Scientist: A phenylalanine on a target helix sits among several binder side chains at this site. The target is inosine-5'-monophosphate dehydrogenase from Gemmatimonadota, and the binder is a nanobody, numbered sequentially along its chain.

Target: MLVSKRMTRDPVAVSPGQSLAEALRLTREHRIRHLPVVDGGELVGIVSDRDIRLAMPSPLAAADAEGEAFVRETPVSAIMAREVITIGPWDAVEDAARLLHRHRIGAVPVVDAHGRLLGILSEADVLGAFVELLGPAGASSRLEVAMDDRAGELARAMQVVGEERKVNVCSMMVPPGRPGDRRVAILHVNTIDPREVIQALESAGFEVGWPSLETDLRRGGGA

Starting nanobody: QVQLQESGGGLVQAGGSLRLSCAASGSVSSIIMTGWYRQAPGKEREFVAAISSRGSISYRDSVKGRFTISRDNAKNTVYLQMNSLKPEDTAVYYCAAITVQGDERYLYWGQGTQVTVSS

Backbone model:
């Protein structure tokens, strides 16, 4: 997944001289949390609705004429971040996710090789992209498949699902193993009743949970 | 709580210079922005310059190039160097600071210092 495929193009932006009150209005009107700050076509900063709220007096303090003047008169340039972390349109969305997490920021502007603003990518955009990787909801079952942490075990499990049981894997995630633990593959398989798939995997020596190793629907079926 | 004390105002002839100081005391580590505002008689208070805790600086267009805001973190003091003063700069100059404590934001003002520029 490329940043260019998931970013918001032509984002709502502000100039450095626009007031905190104007910027806050834009965030609410457009339901956005981050405003790139652009001066003469150049990205010069970024400000979030949180940054604006942190710079504004509390509602009680802003009730007087001095507080109202402060909000109306103070420009976004007074509080904006000037050392802006950016990403390119051809970078991977997972690289954007790492930047957002590492730097504790909620959005990253997307710039071209010349620094021109092309778009913005938010935490919500990244989350949406990862939800799409899970595939359509509805006609699948979630399984956790525990296996020894050694080469070939994942391939062997996939042979059972795909070749032996003729069931498609809609999505798969294999998190890194913890020290001393087995690896657990997280599968969504293309059937609403995965019991034959589960049995085949268990017969091949894998421990399987449906939907998880801790919570298994097969254990609730007795009478 | 933050307390702000301005100093450095006075009477000066047009073309002259003054340096205003805003000394902050109390919970100064919670300050995220310190700025200068001014109010002439019969007019509303207006923005002059600000410096954020991140180091961002901004100026009102009419003072850009003539005024310089700076900060001495060791003294918890913000300065406004005012050069090439004009009669139009005559006003009471106020220091303002925004603090953050938990989810609450507080606006503090100094008492103001008079700047008078004679023609």
């Amino acid at each position: 997944m490329l940043v260019s495929k998931r970013m918001t193009r032509d984002p709502v932006a502000v100039s450095p001289g626009q007031s905190l009150a104007e910027a806050l209005r834009l965030t609410r009107e457009h339901r956005i949390r981050h405003l790139p700050v652009v001066d003469g076509g150049e990205l010069v900063g970024i400000v979030s609705d949180r940054d604006i709220r942190l710079a504004m007096p509390s509602p009680l303090a802003a009730a007087d004429a001095e507080g109202e003047a402060f909000v109306r008169e103070t420009p976004v340039s007074a509080i904006m971040a000037r050392e802006v972390i950016t990403i390119g349109p051809w970078d991977a969305v997972e690289d954007a996710a790492r930047l957002l997490h590492r730097h504790r920021i909620g959005a990253v502007p997307v710039v071209d090789a010349h620094g021109r603003l092309l778009g913005i990518l938010s935490e919500a955009d990244v989350l949406g992209a990862f939800v799409e990787l899970l595939g359509p909801a509805g006609a699948s079952s979630r399984l956790e498949v525990a296996m020894d942490d050694r080469a070939g075990e994942l391939a062997r499990a996939m042979q059972v699902v795909g070749e032996e049981r003729k069931v498609n894997v809609c999505s798969m995630m294999v998190p890194p193993g913890r020290p001393g633990d087995r690896r657990v593959a997280i599968l969504h398989v293309n059937t609403i009743d995965p019991r034959e798939v589960i049995q085949a995997l268990e017969s091949a020596g894998f421990e399987v949970g449906w939907p998880s190793l801790e919570t298994d629907l097969r254990r609730g079926g007795g009478a | 709580q933050v307390q702000l004390q301005e100093s450095g105002g006075g009477l000066v002839q047009a073309g002259g210079s003054l340096r205003l100081s805003c000394a902050a005391s109390g919970s100064v580590s919670s300050i995220i922005m310190t700025g200068w505002y001014r109010q002439a008689p019969g007019k509303e208070r207006e923005f002059v310059a600000a410096i954020s805790s991140r180091g961002s600086i901004s100026y009102r267009d009419s003072v850009k190039g003539r005024f310089t805001i700076s900060r001495d973190n060791a003294k918890n003091t913000v300065y406004l160097q005012m050069n090439s003063l004009k009669p139009e700069d005559t006003a009471v100059y106020y220091c303002a600071a925004i603090t953050v404590q938990g989810d609450e934001r507080y606006l503090y003002w100094g008492q103001g210092t008079q700047v008078t520029v004679s023609s």

Colleague: That is the target's Phe70. Every structure and binding effect here comes from a computational model's assessment of the interface, and none is measured.

Scientist: What do the binder mutations Met33 to Val and Ser56 to Gln do to complex formation?

Colleague: It is predicted to be disfavoured. In the starting binder, Met33 in CDR1 rests on target Phe70, while Ser56 in CDR2 hydrogen-bonds to the target's Arg82 and Met80 backbone. Glutamine may be too long for those bonds, but the variant has no reliable pose to check.

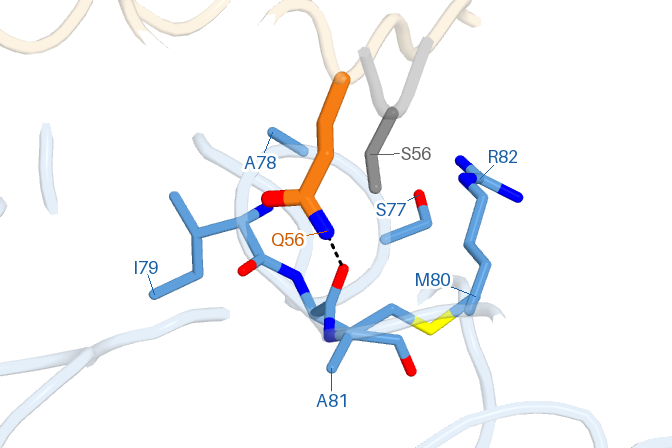
Binder Ser56 to Gln near target Met80 and Arg82, with the old side chain gray, the new one orange and target residues blue. In every panel, a dashed line is a polar contact in that particular model; some don't hold up in repeat predictions, and the text doesn't count them.

Scientist: Gain, loss or no change from Ser56 to Arg with Ser58 to Leu?

Colleague: A large predicted loss. Both CDR2 serines lie against the target, Ser56 at its Arg82 and Ser58 at its Ser77. The new contacts are uncertain, but arginine would bring like charges together, and leucine may crowd the helix.

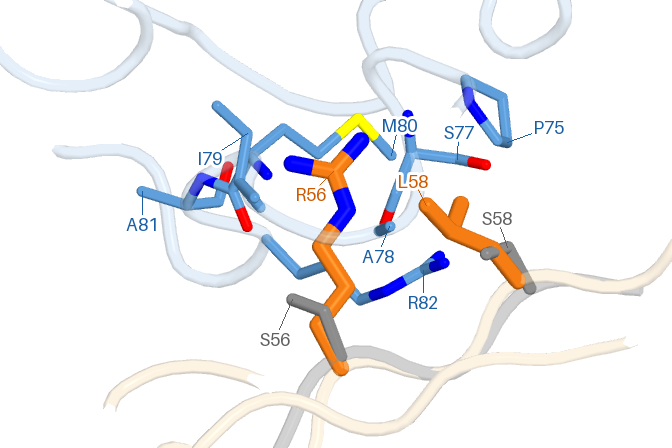
Binder Ser56 to Arg and Ser58 to Leu, overlaid on the earlier pose near target Ser77 and Arg82.

Scientist: Might Ser58 to Phe with Arg105 to Gln bind more poorly?

Colleague: Yes, much poorer binding is expected. Arg105 in CDR3 hydrogen-bonds to the backbone of target Arg53 and Met56 and lies along Leu54 and Pro57. Glutamine may lack that reach, while phenylalanine could be too bulky beside target Ser77.

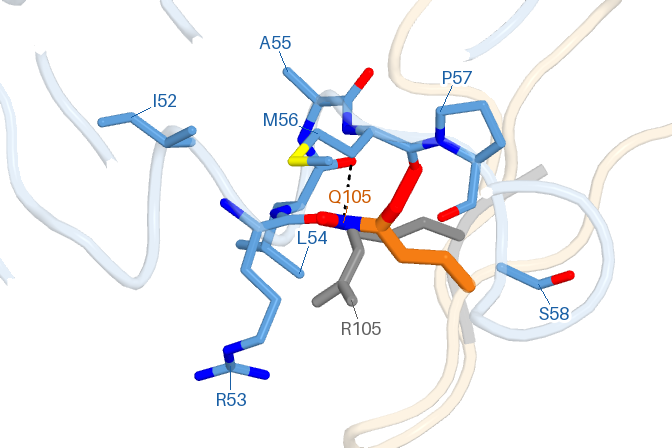
Binder Arg105 to Gln beside target Arg53, Met56 and Pro57.

Scientist: Tell me if Ser56 to Gly with Leu107 to Gln compromises binding.

Colleague: Yes, predicted binding is compromised. Glycine removes the binder's hydroxyl near target Met80 and Arg82. Leu107 in CDR3 covers target Pro57 and Phe70, a nonpolar surface that probably suits glutamine less well.

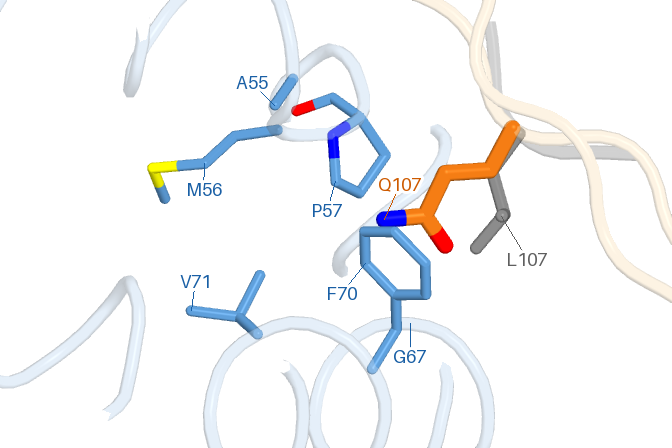
Binder Leu107 to Gln, overlaid on the earlier pose near target Pro57 and Phe70.

Scientist: How does complex formation fare with Ser56 to Asp and Val100 to Trp?

Colleague: It is predicted to be less favourable. Aspartate might seem a good partner for target Arg82, but it cannot donate a hydrogen bond as serine does. Val100 in CDR3 touches target Leu54, where tryptophan may not fit. Either mutation could be responsible.

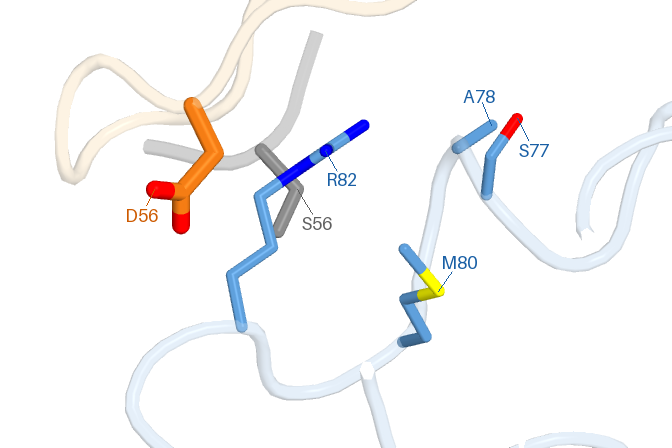
Binder Ser56 to Asp beside target Met80 and Arg82.

Scientist: Is Val100 to Tyr with Leu107 to Pro a gain, a loss or neither?

Colleague: A large loss, as modelled. The original pair makes nonpolar contacts with target Leu54, Pro57 and Phe70. No dependable pose emerges, but proline could distort CDR3 and uncover Phe70, while tyrosine needs more room than valine.

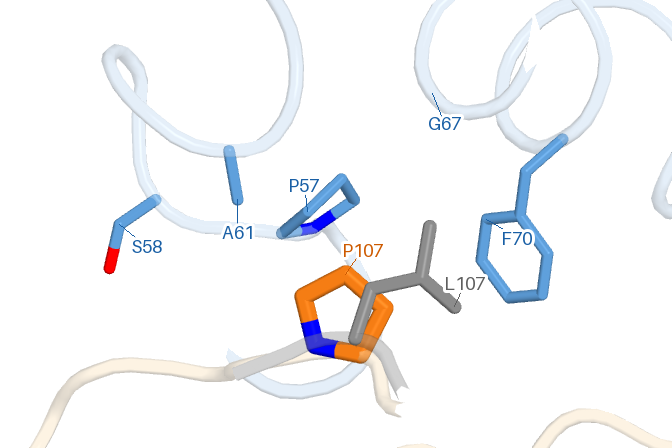
Binder Leu107 to Pro, overlaid on the earlier pose beside target Pro57 and Phe70.

Scientist: Should we expect poorer binding from Arg54 to Tyr with Leu107 to Tyr?

Colleague: Yes, far poorer binding is predicted. Arg54 in CDR2 forms a salt bridge with target Asp51, which tyrosine cannot do. At binder position 107, a rigid ring with a hydroxyl may fit target Pro57 and Phe70 less well than leucine.

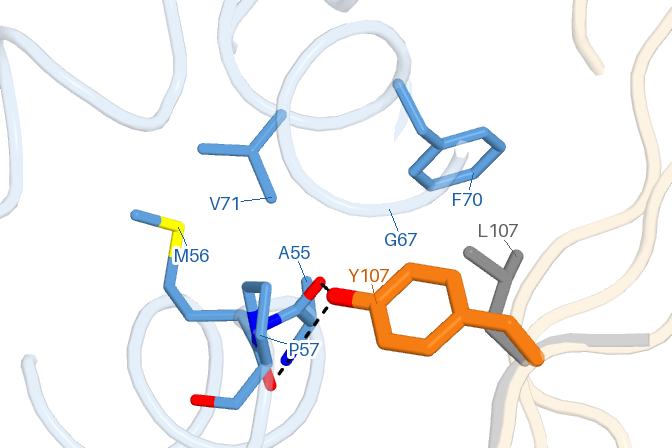
Binder Leu107 to Tyr near target Pro57 and Phe70.

Scientist: Does Arg54 to Ile with Ile57 to Glu compromise binding?

Colleague: It does in the prediction, so the start remains the best design so far. Isoleucine cannot pair with target Asp51, though that need not be the cause. Ile57 in CDR2 bonds to target Arg82 through its own backbone, which glutamate could also do.

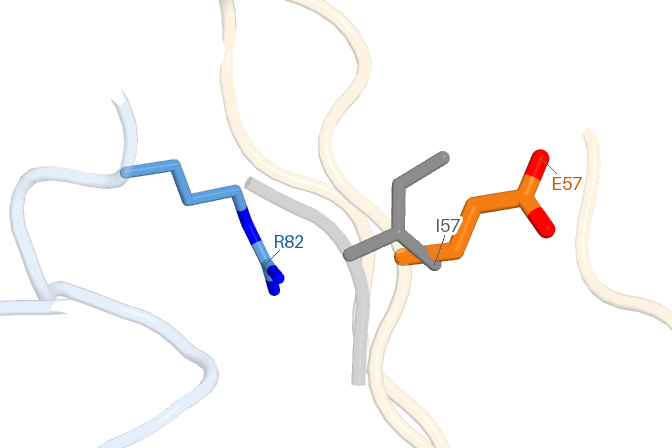
Binder Ile57 to Glu beside target Arg82.

Scientist: Predict the effect of Met33 to Leu with Ile57 to Glu on complex formation.

Colleague: It is predicted to be strongly favoured, and both mutations carry forward. Binder residue 33 moves from target Phe70 to Ala78, and Glu57 keeps the backbone bond to target Arg82. The binder's Phe47 gains a backbone hydrogen bond to target Glu73, and its Ser58 now meets target Ala78. Leucine may seat the binder better against this helix, but neither mutation is tested alone.

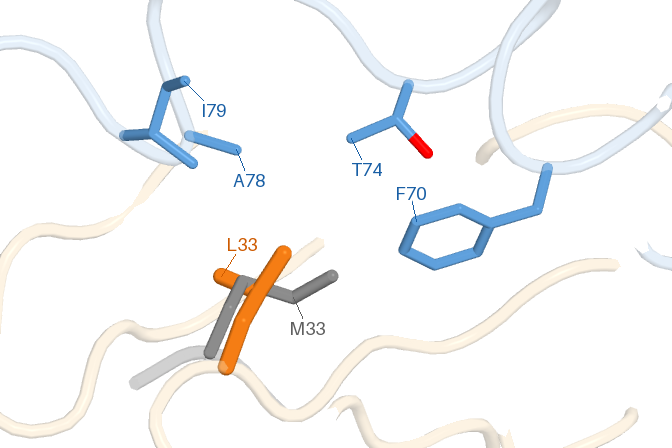
Binder Met33 to Leu among target Phe70, Ala78 and Ile79.

Scientist: On that background, gain, loss or no change from Ser58 to Thr with Leu107 to Phe?

Colleague: A large computed loss. Binder Ser58 hydrogen-bonds to target Ser77 and sits against Ala78, so even threonine's extra methyl may crowd it. Phenylalanine keeps position 107 nonpolar, but its shape may not suit target Pro57 and Phe70.

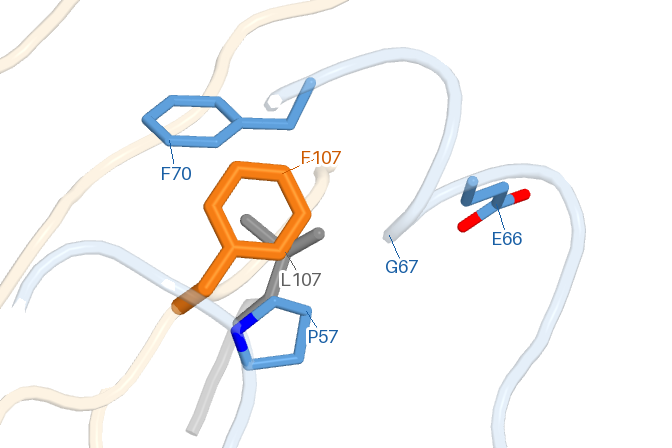
Binder Leu107 to Phe beside target Pro57 and Phe70.

Scientist: Might the Ala96 to Tyr and Glu104 to His variant bind more poorly?

Colleague: Yes, much weaker binding is expected. In CDR3, Ala96 touches target Phe70, probably leaving little space for a ring. Glu104 hydrogen-bonds to the target's Ser58, a bond histidine may not reproduce.

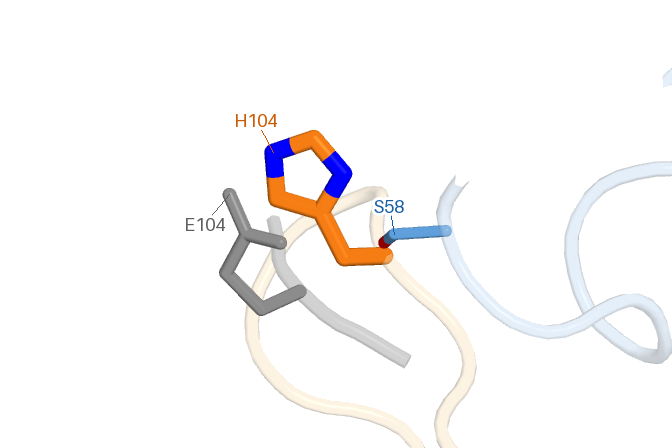
Binder Glu104 to His, overlaid on the earlier pose near target Ser58.

Scientist: Tell me whether Arg54 to Lys with Ala96 to Asp harms binding.

Colleague: Yes, severely, by prediction. Binder Arg54 has no stable target partner in the best design so far. Suspicion therefore falls on aspartate, which would bury a charge against target Phe70, though its effect is not isolated.

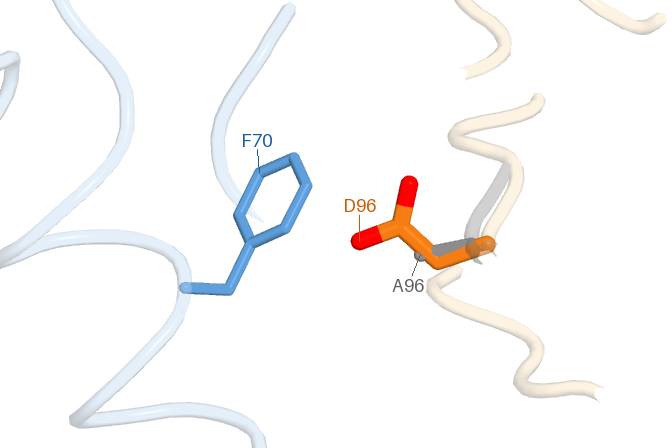
Binder Ala96 to Asp, overlaid on the earlier pose beside target Phe70.

Scientist: What happens to complex formation with Ile32 to Tyr and Ser58 to Gly?

Colleague: It is predicted to be favoured, and both are kept. Ile32 in CDR1 only grazes target Leu54 and Ala55, whereas tyrosine rests against them. Glycine gives up the hydrogen bond to target Ser77 and just brushes that helix. Binder Arg54 regains its salt bridge with target Asp51 and binder Ser56 meets target Ile79, although binder Arg105 loses its packing against target Met56. Fuller packing by tyrosine, room for CDR2 to settle, or both could explain it.

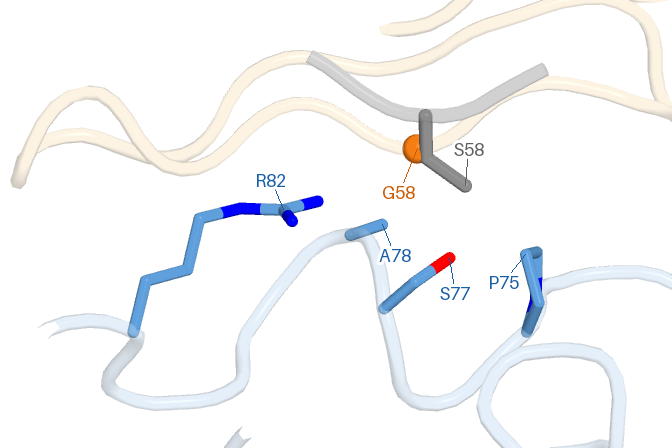
Binder Ser58 to Gly near target Ser77, Ala78 and Arg82.

Scientist: Gain, loss or no change from Arg54 to Ile with Glu57 to Gln?

Colleague: Essentially no predicted change, so neither is kept. Binder residue 54 loses its bonds to the target's Asp51 and Ile79 backbone, and residue 57 its bond to target Arg82, leaving only glancing contacts. Those bonds seem dispensable here, and the contacts do not explain why.

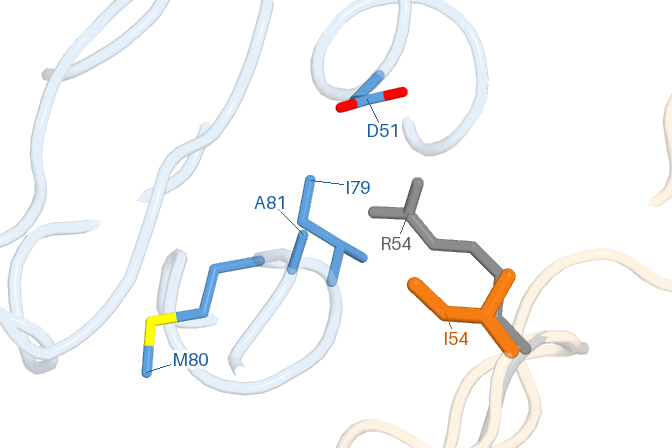
Binder Arg54 to Ile near target Asp51 and Ile79.

Scientist: Would Ser52 to Val with Arg54 to Lys bind more poorly?

Colleague: No, similar binding is expected, and neither carries forward. Ser52 in CDR2 hardly reaches target Ala78, whereas valine contacts target Ile79. Lysine loses the bridge to target Asp51. Elsewhere, binder Arg45 gains salt bridges with target Glu66 and Glu73, binder Phe47 trades target Glu73 for Ala78, and binder Leu33 leaves target Ile79. These changes may cancel out.

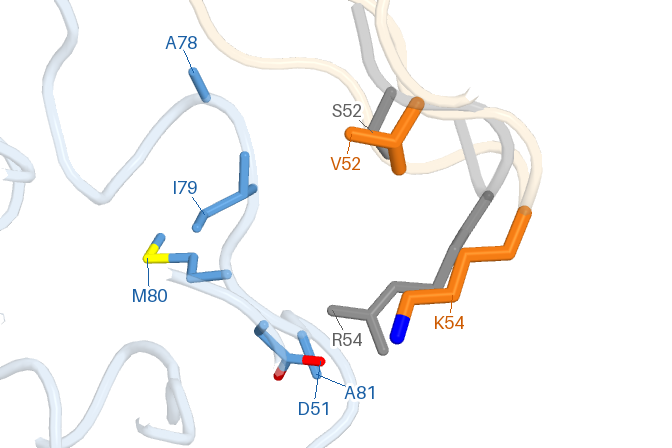
Binder Ser52 to Val and Arg54 to Lys near target Asp51, Ala78 and Ile79.

Scientist: Which design ranks best overall?

Colleague: The one with Tyr32, Leu33, Glu57 and Gly58. Its predicted binding is far better than the start's, with moderate confidence in the interface.

Its sequence: QVQLQESGGGLVQAGGSLRLSCAASGSVSSIYLTGWYRQAPGKEREFVAAISSRGSEGYRDSVKGRFTISRDNAKNTVYLQMNSLKPEDTAVYYCAAITVQGDERYLYWGQGTQVTVSS

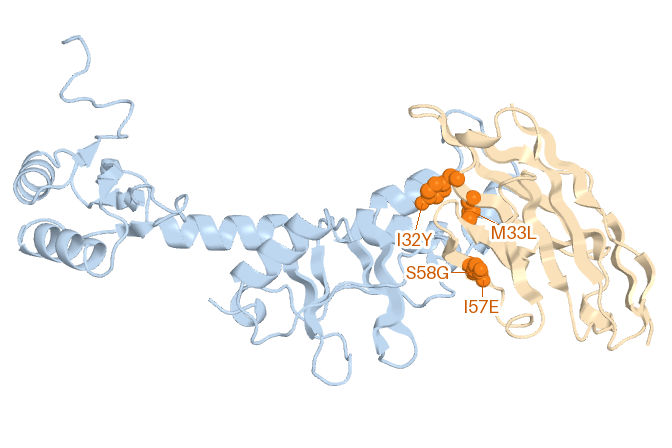
The whole final complex, with the target pale blue, the binder pale orange and side chains that differ from the start as orange spheres.

Scientist: What does this target want from a binder?

Colleague: The predictions favour nonpolar cover for target Phe70, supplied by binder Tyr37, Ala96, Ile98, Leu107 and Trp109. Binder Tyr32 and Val100 cover target Leu54, and binder Leu33 reaches target Ile79. Around this core, binder Ser56 and Arg105 donate hydrogen bonds to the target backbone. A very small residue appears to suit binder position 58, while 52, 54 and 57 tolerate some change in the best design.

They disfavour bulk at binder position 58, bulk or charge at 96, aromatic rings at 100, and the replacements tried for Ser56, Glu104, Arg105 and Leu107. Because every variant pairs two mutations, each of these preferences remains an inference.